Scientist: The site's most distinctive residue is an isoleucine on an exposed strand, its backbone free to pair with a binder loop. It belongs to ribosome-binding factor A from a Deltaproteobacteria bacterium.

The target reads: MHPYRRADRVAPLIQGEIARMLERGELHDPRLKKITITRVAMTDDLKLAKVYFSLIGVAAEVEEAKKGLASAKGLIKKSIGRNVYLRYVPEVEFHHDKGLEYSQRVDDLIKKIHEQDEHNPENK

The starting nanobody reads: QVQLVESGGGLVQPGGRLRLSCAASGFTSSILMMQWYRQSPGTERELVAAIIISSGTADYGDSVKGRFTISRDNAKTTVYLEMNSLKPEDTATYYCSAATRYRAYWGRGTQVTVSS

Structure prediction before any mutation:
Amino acid sequence: MHPYRRADRVAPLIQGEIARMLERGELHDPRLKKITITRVAMTDDLKLAKVYFSLIGVAAEVEEAKKGLASAKGLIKKSIGRNVYLRYVPEVEFHHDKGLEYSQRVDDLIKKIHEQDEHNPENK
Amino acid sequence: QVQLVESGGGLVQPGGRLRLSCAASGFTSSILMMQWYRQSPGTERELVAAIIISSGTADYGDSVKGRFTISRDNAKTTVYLEMNSLKPEDTATYYCSAATRYRAYWGRGTQVTVSS
């Protein structure tokens, strides 16, 4: 693997910025509390960033997470523009990670880990 | 700095075996899960195996169940993928991934080629 495509160098920076916003509580929508940003794929012209996310929960929670991300899109793009050096701020799409379905045991463990985060005083 | 270093890829004949390793270093947050993904040119990235680092609980994609085994070392910083009964369809770049609470990290990949 080599990172000479500019899209491949930029995508991890966008991923990191969104993850940082989540970690620091900069996105105040409670629908976003269970999100992990799994990867970003960018078009070669750098005009579109496809942001993949995962969360623990049922299908209804996925749709609410999508709504929360859509509502936060403007703030996310603004932060990308400030903290990632790009000529133009890309359009952003949010995609639920549609790879192999996580097993029930993996999903259950992720939910237990998420519950531990909710009891951590630093998250509040 | 966060690093995921894959090793163990190579050329093997059908029916053969390989063992991949992924060593994680530089993480400041707990690694919750490590995964192996693979990708062939022109295809989507496919989950191969996952392991919960704290418990060792593992899961597998349907195409590799019974042939591949994921495990972790005692220090919980390295994961392995034992690949048995390899088929030409297993030819791909294999990527290690480590998920923390808010994001996943990816290695650079190691090539596995199954060919006579």
């Amino acid at each position: 693997m080599h990172p000479y495509r500019r899209a491949d160098r930029v995508a991890p920076l966008i991923q990191g910025e969104i993850a940082r916003m989540l970690e620091r509580g900069e996105l105040h929508d409670p629908r976003l509390k269970k999100i992990t940003i799994t990867r970003v794929a960018m078009t070669d012209d750098l005009k579109l960033a496809k942001v993949y996310f995962s969360l623990i929960g049922v299908a209804a929670e996925v749709e609410e997470a999508k709504k929360g991300l859509a509502s936060a899109k403007g703030l996310i793009k603004k932060s990308i523009g400030r903290n990632v050096y790009l000529r133009y701020v890309p359009e952003v799409e949010f995609h639920h990670d549609k790879g192999l379905e996580y097993s029930q045991r993996v999903d259950d463990l992720i939910k237990k880990i998420h519950e531990q985060d909710e009891h951590n005083p630093e998250n509040k | 700095q966060v690093q995921l270093v894959e090793s163990g890829g190579g050329l093997v004949q059908p029916g053969g075996r390989l063992r991949l390793s992924c060593a994680a270093s530089g993480f400041t947050s707990s690694i919750l899960m490590m995964q192996w993904y693979r990708q062939s040119p022109g295809t989507e990235r496919e989950l191969v195996a996952a392991i919960i680092i704290s418990s060792g609980t593992a899961d597998y994609g349907d195409s590799v169940k019974g042939r591949f085994t994921i495990s972790r070392d005692n220090a919980k910083t390295t994961v392995y993928l034992e690949m048995n009964s390899l088929k030409p369809e297993d030819t791909a770049t294999y990527y290690c991934s480590a998920a923390t609470r808010y994001r996943a990290y990816w290695g650079r990949g190691t090539q596995v080629t199954v060919s006579s």

Colleague: That is the target's I37, which pairs with the nanobody's CDR3, while CDR1 and CDR2 face the helix running from target Q104 to D117. Numbering is sequential along each chain, not by an antibody scheme. The structures are computed, so every binding effect is a prediction too.

Scientist: With the starting nanobody as the baseline, what does R103->P in CDR3 do?

Colleague: The design is far less likely to bind, by the model. The arginine hydrogen-bonds to target Q15 and lies against Q15 and A19. With proline, no reliable pose emerges. It removes that reach and constrains the backbone, and either could matter.

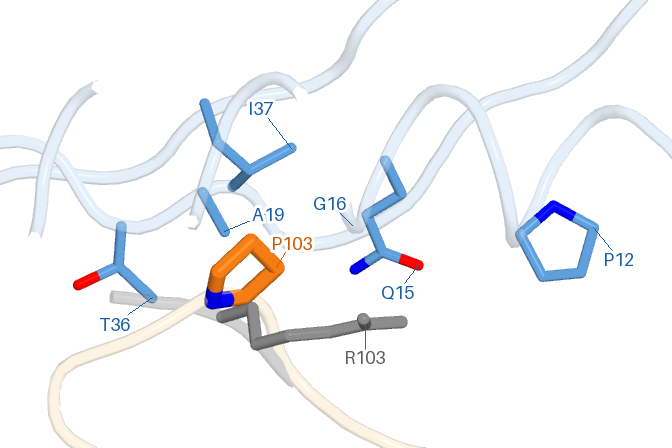
R103->P overlaid on the earlier pose near target Q15 and A19, with the old side chain gray, the new one orange and target residues blue. The close-ups each come from a single predicted structure, whose polar contacts are dashed; the text goes by what most predictions agree on, which may be fewer bonds.

Scientist: What about I52->E + D59->N in CDR2 + R101->S in CDR3?

Colleague: Predicted affinity decreases sharply. In the baseline, I52 touches target V106 and L109, D59 hydrogen-bonds to S103, and R101 forms a salt bridge with D117. The variant has no trustworthy pose, so I can't apportion blame.

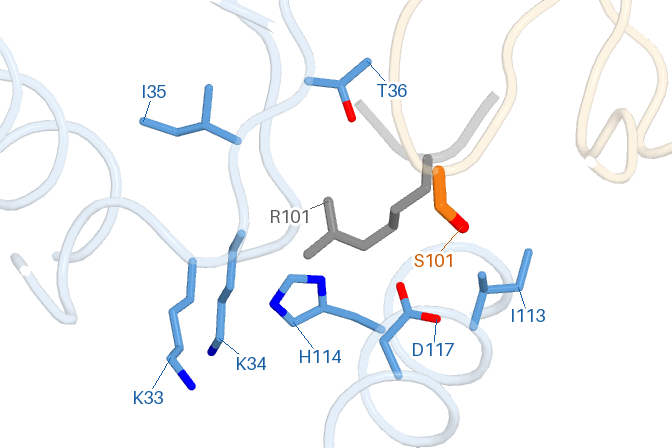
R101->S overlaid on the earlier pose near target K33, I35, H114 and D117.

Scientist: And T57->D, in CDR2?

Colleague: The score is essentially unchanged. Simple contact with target R105 becomes a salt bridge, but the binder's D59 loses a hydrogen bond to target S103. The two may cancel, and the baseline stays.

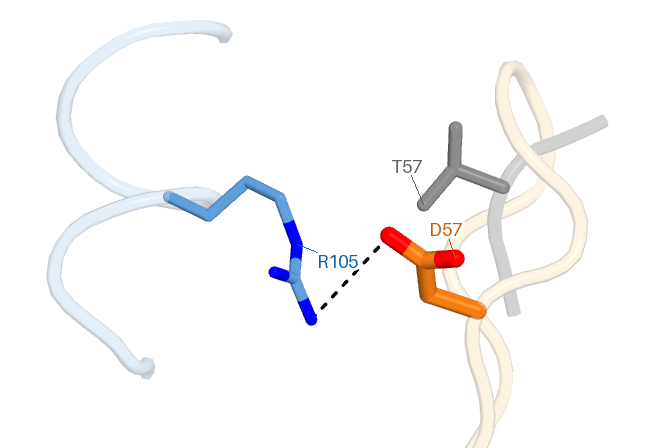
T57->D beside target R105.

Scientist: How does R101->L fare?

Colleague: The modelled interaction gets much weaker. Leucine keeps the backbone hydrogen bond to target T36, but loses the D117 salt bridge, the H114 contact and the bonds to the K33 and I35 backbone. This spot seems to need a long, polar side chain.

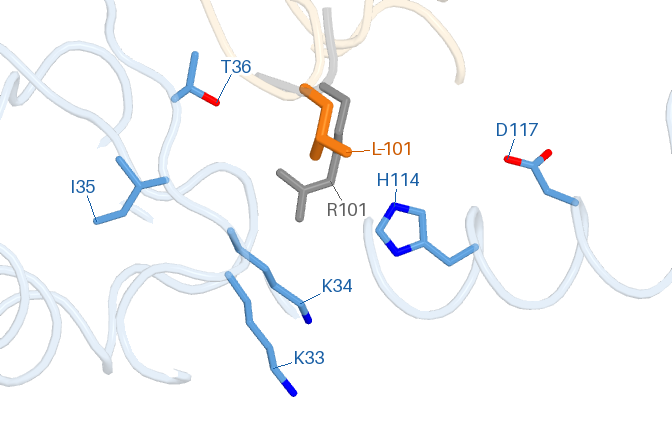
R101->L near target K33, I35, T36 and D117.

Scientist: What happens with L32->Y in CDR1?

Colleague: It is predicted to improve binding and becomes the baseline. Leucine touches target I113, whereas tyrosine reaches both I110 and I113. The larger ring probably covers more of this greasy helix face, though binder T57 loses touch with target R105.

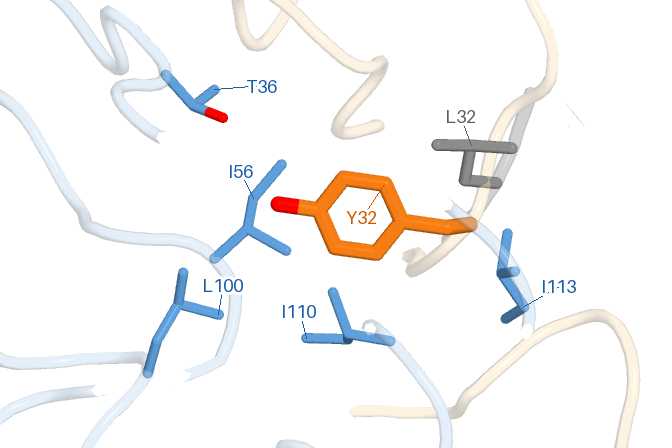
L32->Y beside target I110 and I113.

Scientist: And R103->A on that background?

Colleague: It is far inferior by the score, with no dependable pose. Alanine lacks proline's backbone constraint, so both results suggest that the arginine side chain, lying along the target's Q15 helix, is what matters.

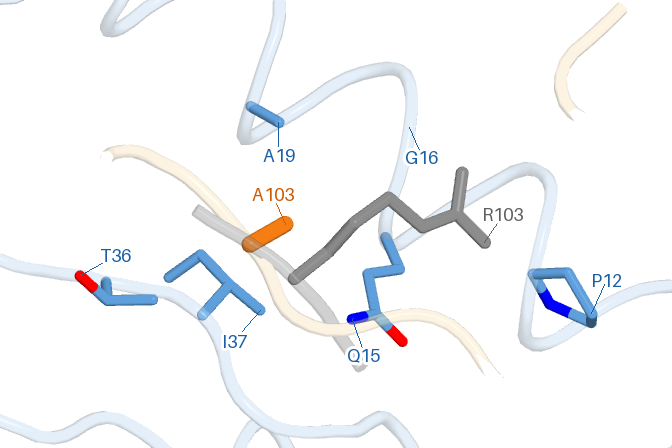
R103->A near target Q15, G16 and A19.

Scientist: What about T57->D + A99->L + A104->L, the last two in CDR3?

Colleague: Predicted affinity increases, and all three carry forward. The pose shifts. D57 forms a salt bridge with target R105. L99 reaches target I56 and I110, where alanine had no steady contact. L104 keeps its backbone bonds to target Q15 and I37 and adds contact with L100. Filling hydrophobic space plausibly helps, but no single swap can take the credit.

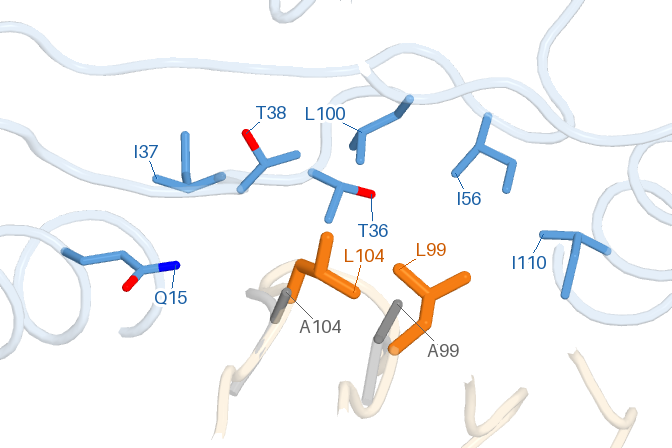
A104->L and A99->L among target T38, I56, L100 and I110.

Scientist: Then I52->V + A58->T in CDR2 + R103->A?

Colleague: This is predicted to impair binding severely. V52 keeps target L109 but loses I110, while T58 gains a backbone hydrogen bond to R105. A103 touches target I37, giving up the arginine's contacts with P12, Q15, G16 and A19. That fits the earlier alanine result, although the other swaps may contribute.

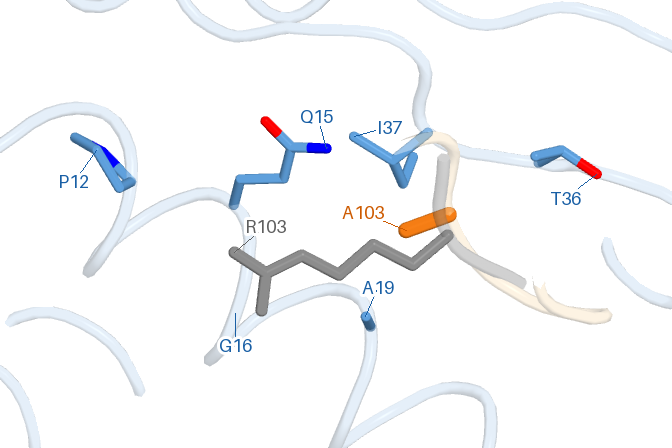
R103->A near target P12, Q15, A19 and I37.

Scientist: What does M33->A in CDR1 do?

Colleague: The design is more likely to bind, by the model, and is the new baseline. Methionine rests against the target's Y102, while alanine only grazes V106. The binder's framework residues Y37 and L47 now engage target E101, and its Y32 trades target H114 and D117 for L109. Removing bulk may let the surfaces settle together differently.

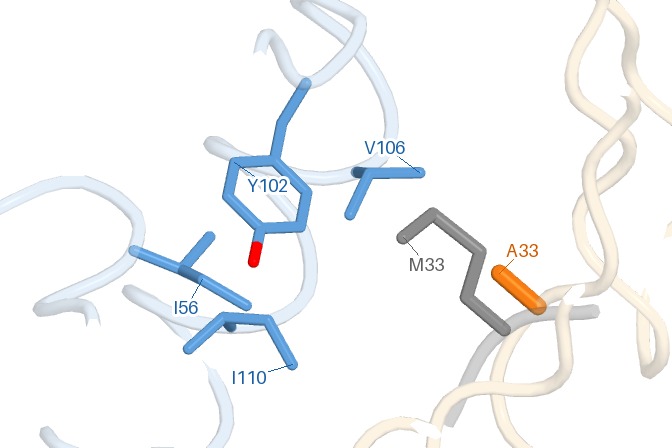
M33->A near target Y102 and V106.

Scientist: How about Y32->G + D57->E + D59->E?

Colleague: The modelled interaction weakens greatly. Glycine loses target L109 and hardly reaches I113. E57 pairs with target K112 instead of R105, and E59 pairs with both but loses the S103 hydrogen bond. Salt bridges evidently aren't enough, though I can't separate the missing ring from the longer acids.

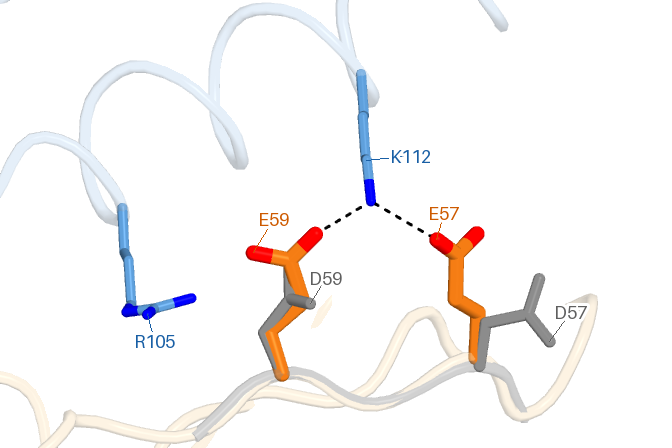
D59->E and D57->E near target R105 and K112, with the old binder overlaid on the new pose.

Scientist: And L99->I?

Colleague: Predicted affinity drops steeply. Isoleucine keeps target I110 but exchanges I56 for the target's Y102. The pose shifts, and the binder's own Y102 comes away from target A19 and L22. Branching close to the backbone may fit this space poorly.

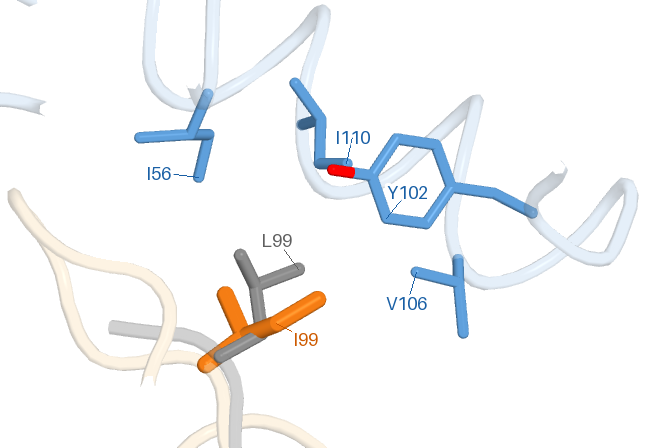
L99->I among target I56, Y102 and I110, with the old binder overlaid on the new pose.

Scientist: What of D59->Q?

Colleague: It is inferior by the score. Glutamine still hydrogen-bonds to target S103 and picks up the E101 backbone, but loses the salt bridge and backbone bond to R105. A short, negatively charged side chain seems better suited beside that arginine.

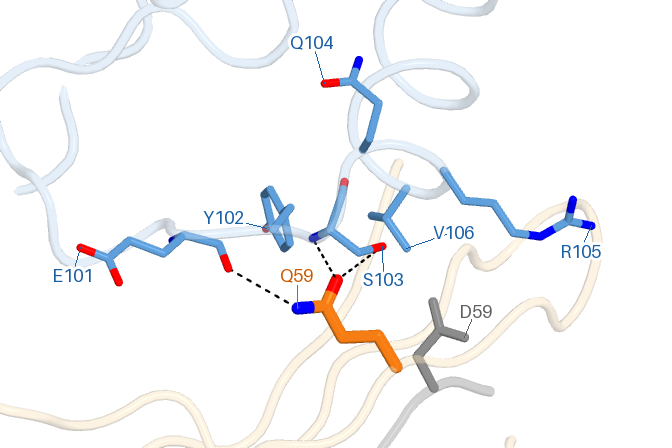
D59->Q near target E101, S103 and R105.

Scientist: And L104->I?

Colleague: Predicted affinity holds about level, so leucine stays. Isoleucine preserves the backbone bonds to target Q15 and I37 and the T38 contact, and adds target T36 and Y102. Those bonds don't involve its side chain, which may explain the tolerance.

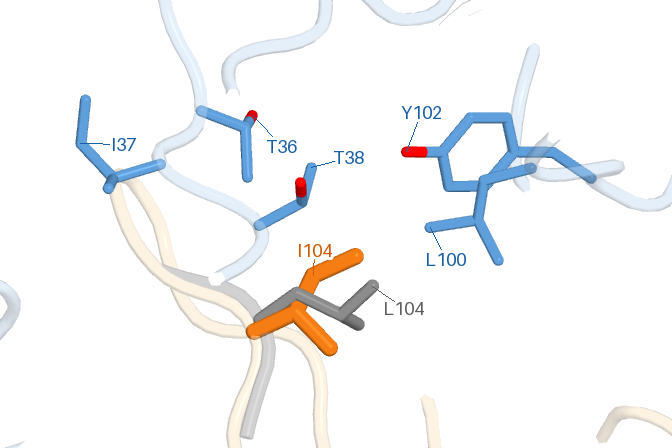
L104->I near target T36, I37, T38 and Y102.

Scientist: What does R101->N give?

Colleague: The design is less likely to bind, by the model. Arginine leans on target I113 and forms a salt bridge with D117, whereas asparagine offers only a hydrogen bond to D117. Together with the leucine result, this suggests that both length and positive charge count.

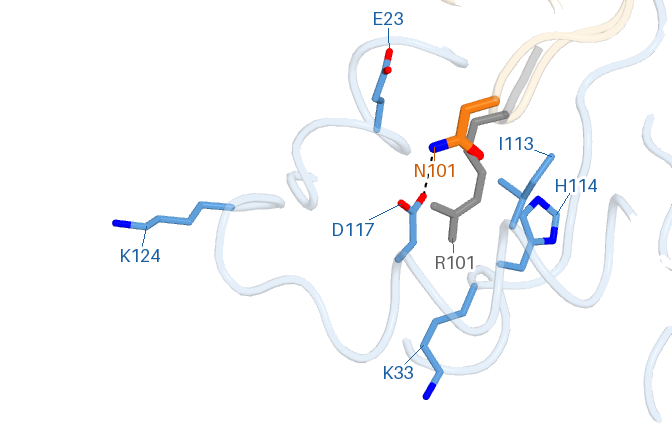
R101->N near target I113 and D117.

Scientist: How does Y32->I + D57->S + L104->A come out?

Colleague: It is predicted to impair binding heavily. I32 keeps target I113 but loses L109, and S57 reduces the R105 salt bridge to a hydrogen bond. A104 retains leucine's contacts. The pose shifts and the framework loses its hold on target E101, but the cause can't be pinned on one swap.

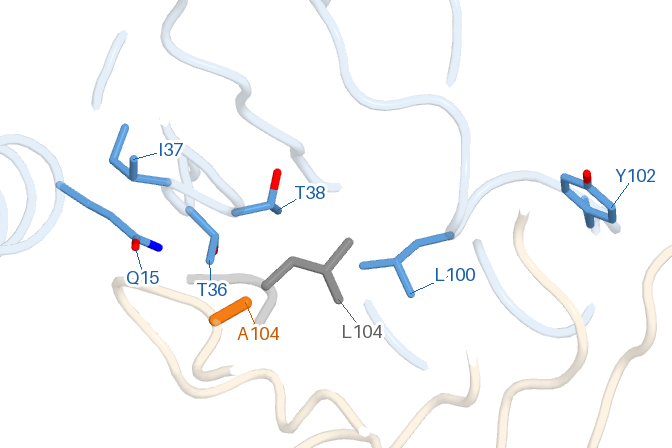
L104->A near target Q15, I37 and T38.

Scientist: And D57->T?

Colleague: The modelled interaction gets weaker. Threonine loses target R105 and just brushes L109, while binder R101 slips off target I113. So aspartate is favored here, although it made no real difference in the starting design. Its value apparently depends on the surrounding swaps.

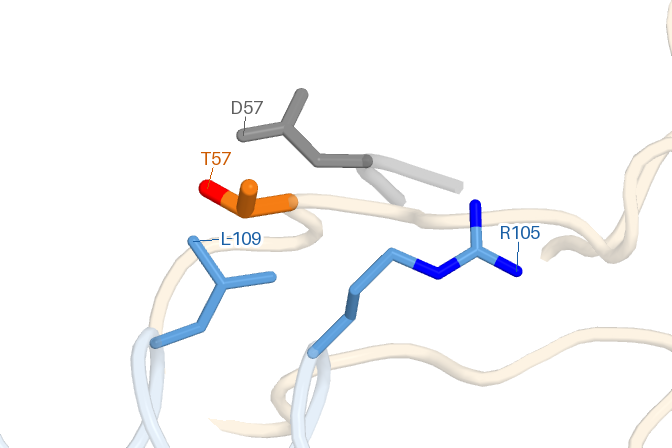
D57->T near target R105 and L109.

Scientist: Which design is best overall?

Colleague: The one carrying L32->Y + M33->A + T57->D + A99->L + A104->L. It is far superior to the start by the score, and its interface is predicted with confidence.

Its sequence is: QVQLVESGGGLVQPGGRLRLSCAASGFTSSIYAMQWYRQSPGTERELVAAIIISSGDADYGDSVKGRFTISRDNAKTTVYLEMNSLKPEDTATYYCSALTRYRLYWGRGTQVTVSS

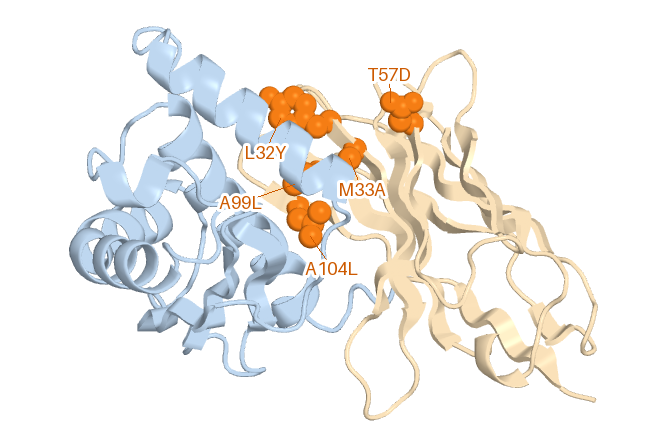
The final complex, with the target pale blue, the binder pale orange and side chains that differ from the start as orange spheres.

Scientist: So what does this target want from a binder?

Colleague: The predictions favor a CDR3 whose Y102 and L104 pair backbone to backbone with target I37, with leucine or isoleucine accepted at 104. They favor two binder arginines, R103 along the target's Q15 helix and R101 reaching D117. The target's hydrophobic I56, L109, I110 and I113 suit a large ring at binder position 32 and leucine at 99, with a small residue at 33. Around target S103 and R105, aspartates at binder positions 57 and 59 are preferred.

By the same predictions, avoid replacing either arginine, neutralizing either aspartate, putting isoleucine at 99 or keeping methionine's bulk at 33. An added salt bridge also needs checking against what its neighbors lose.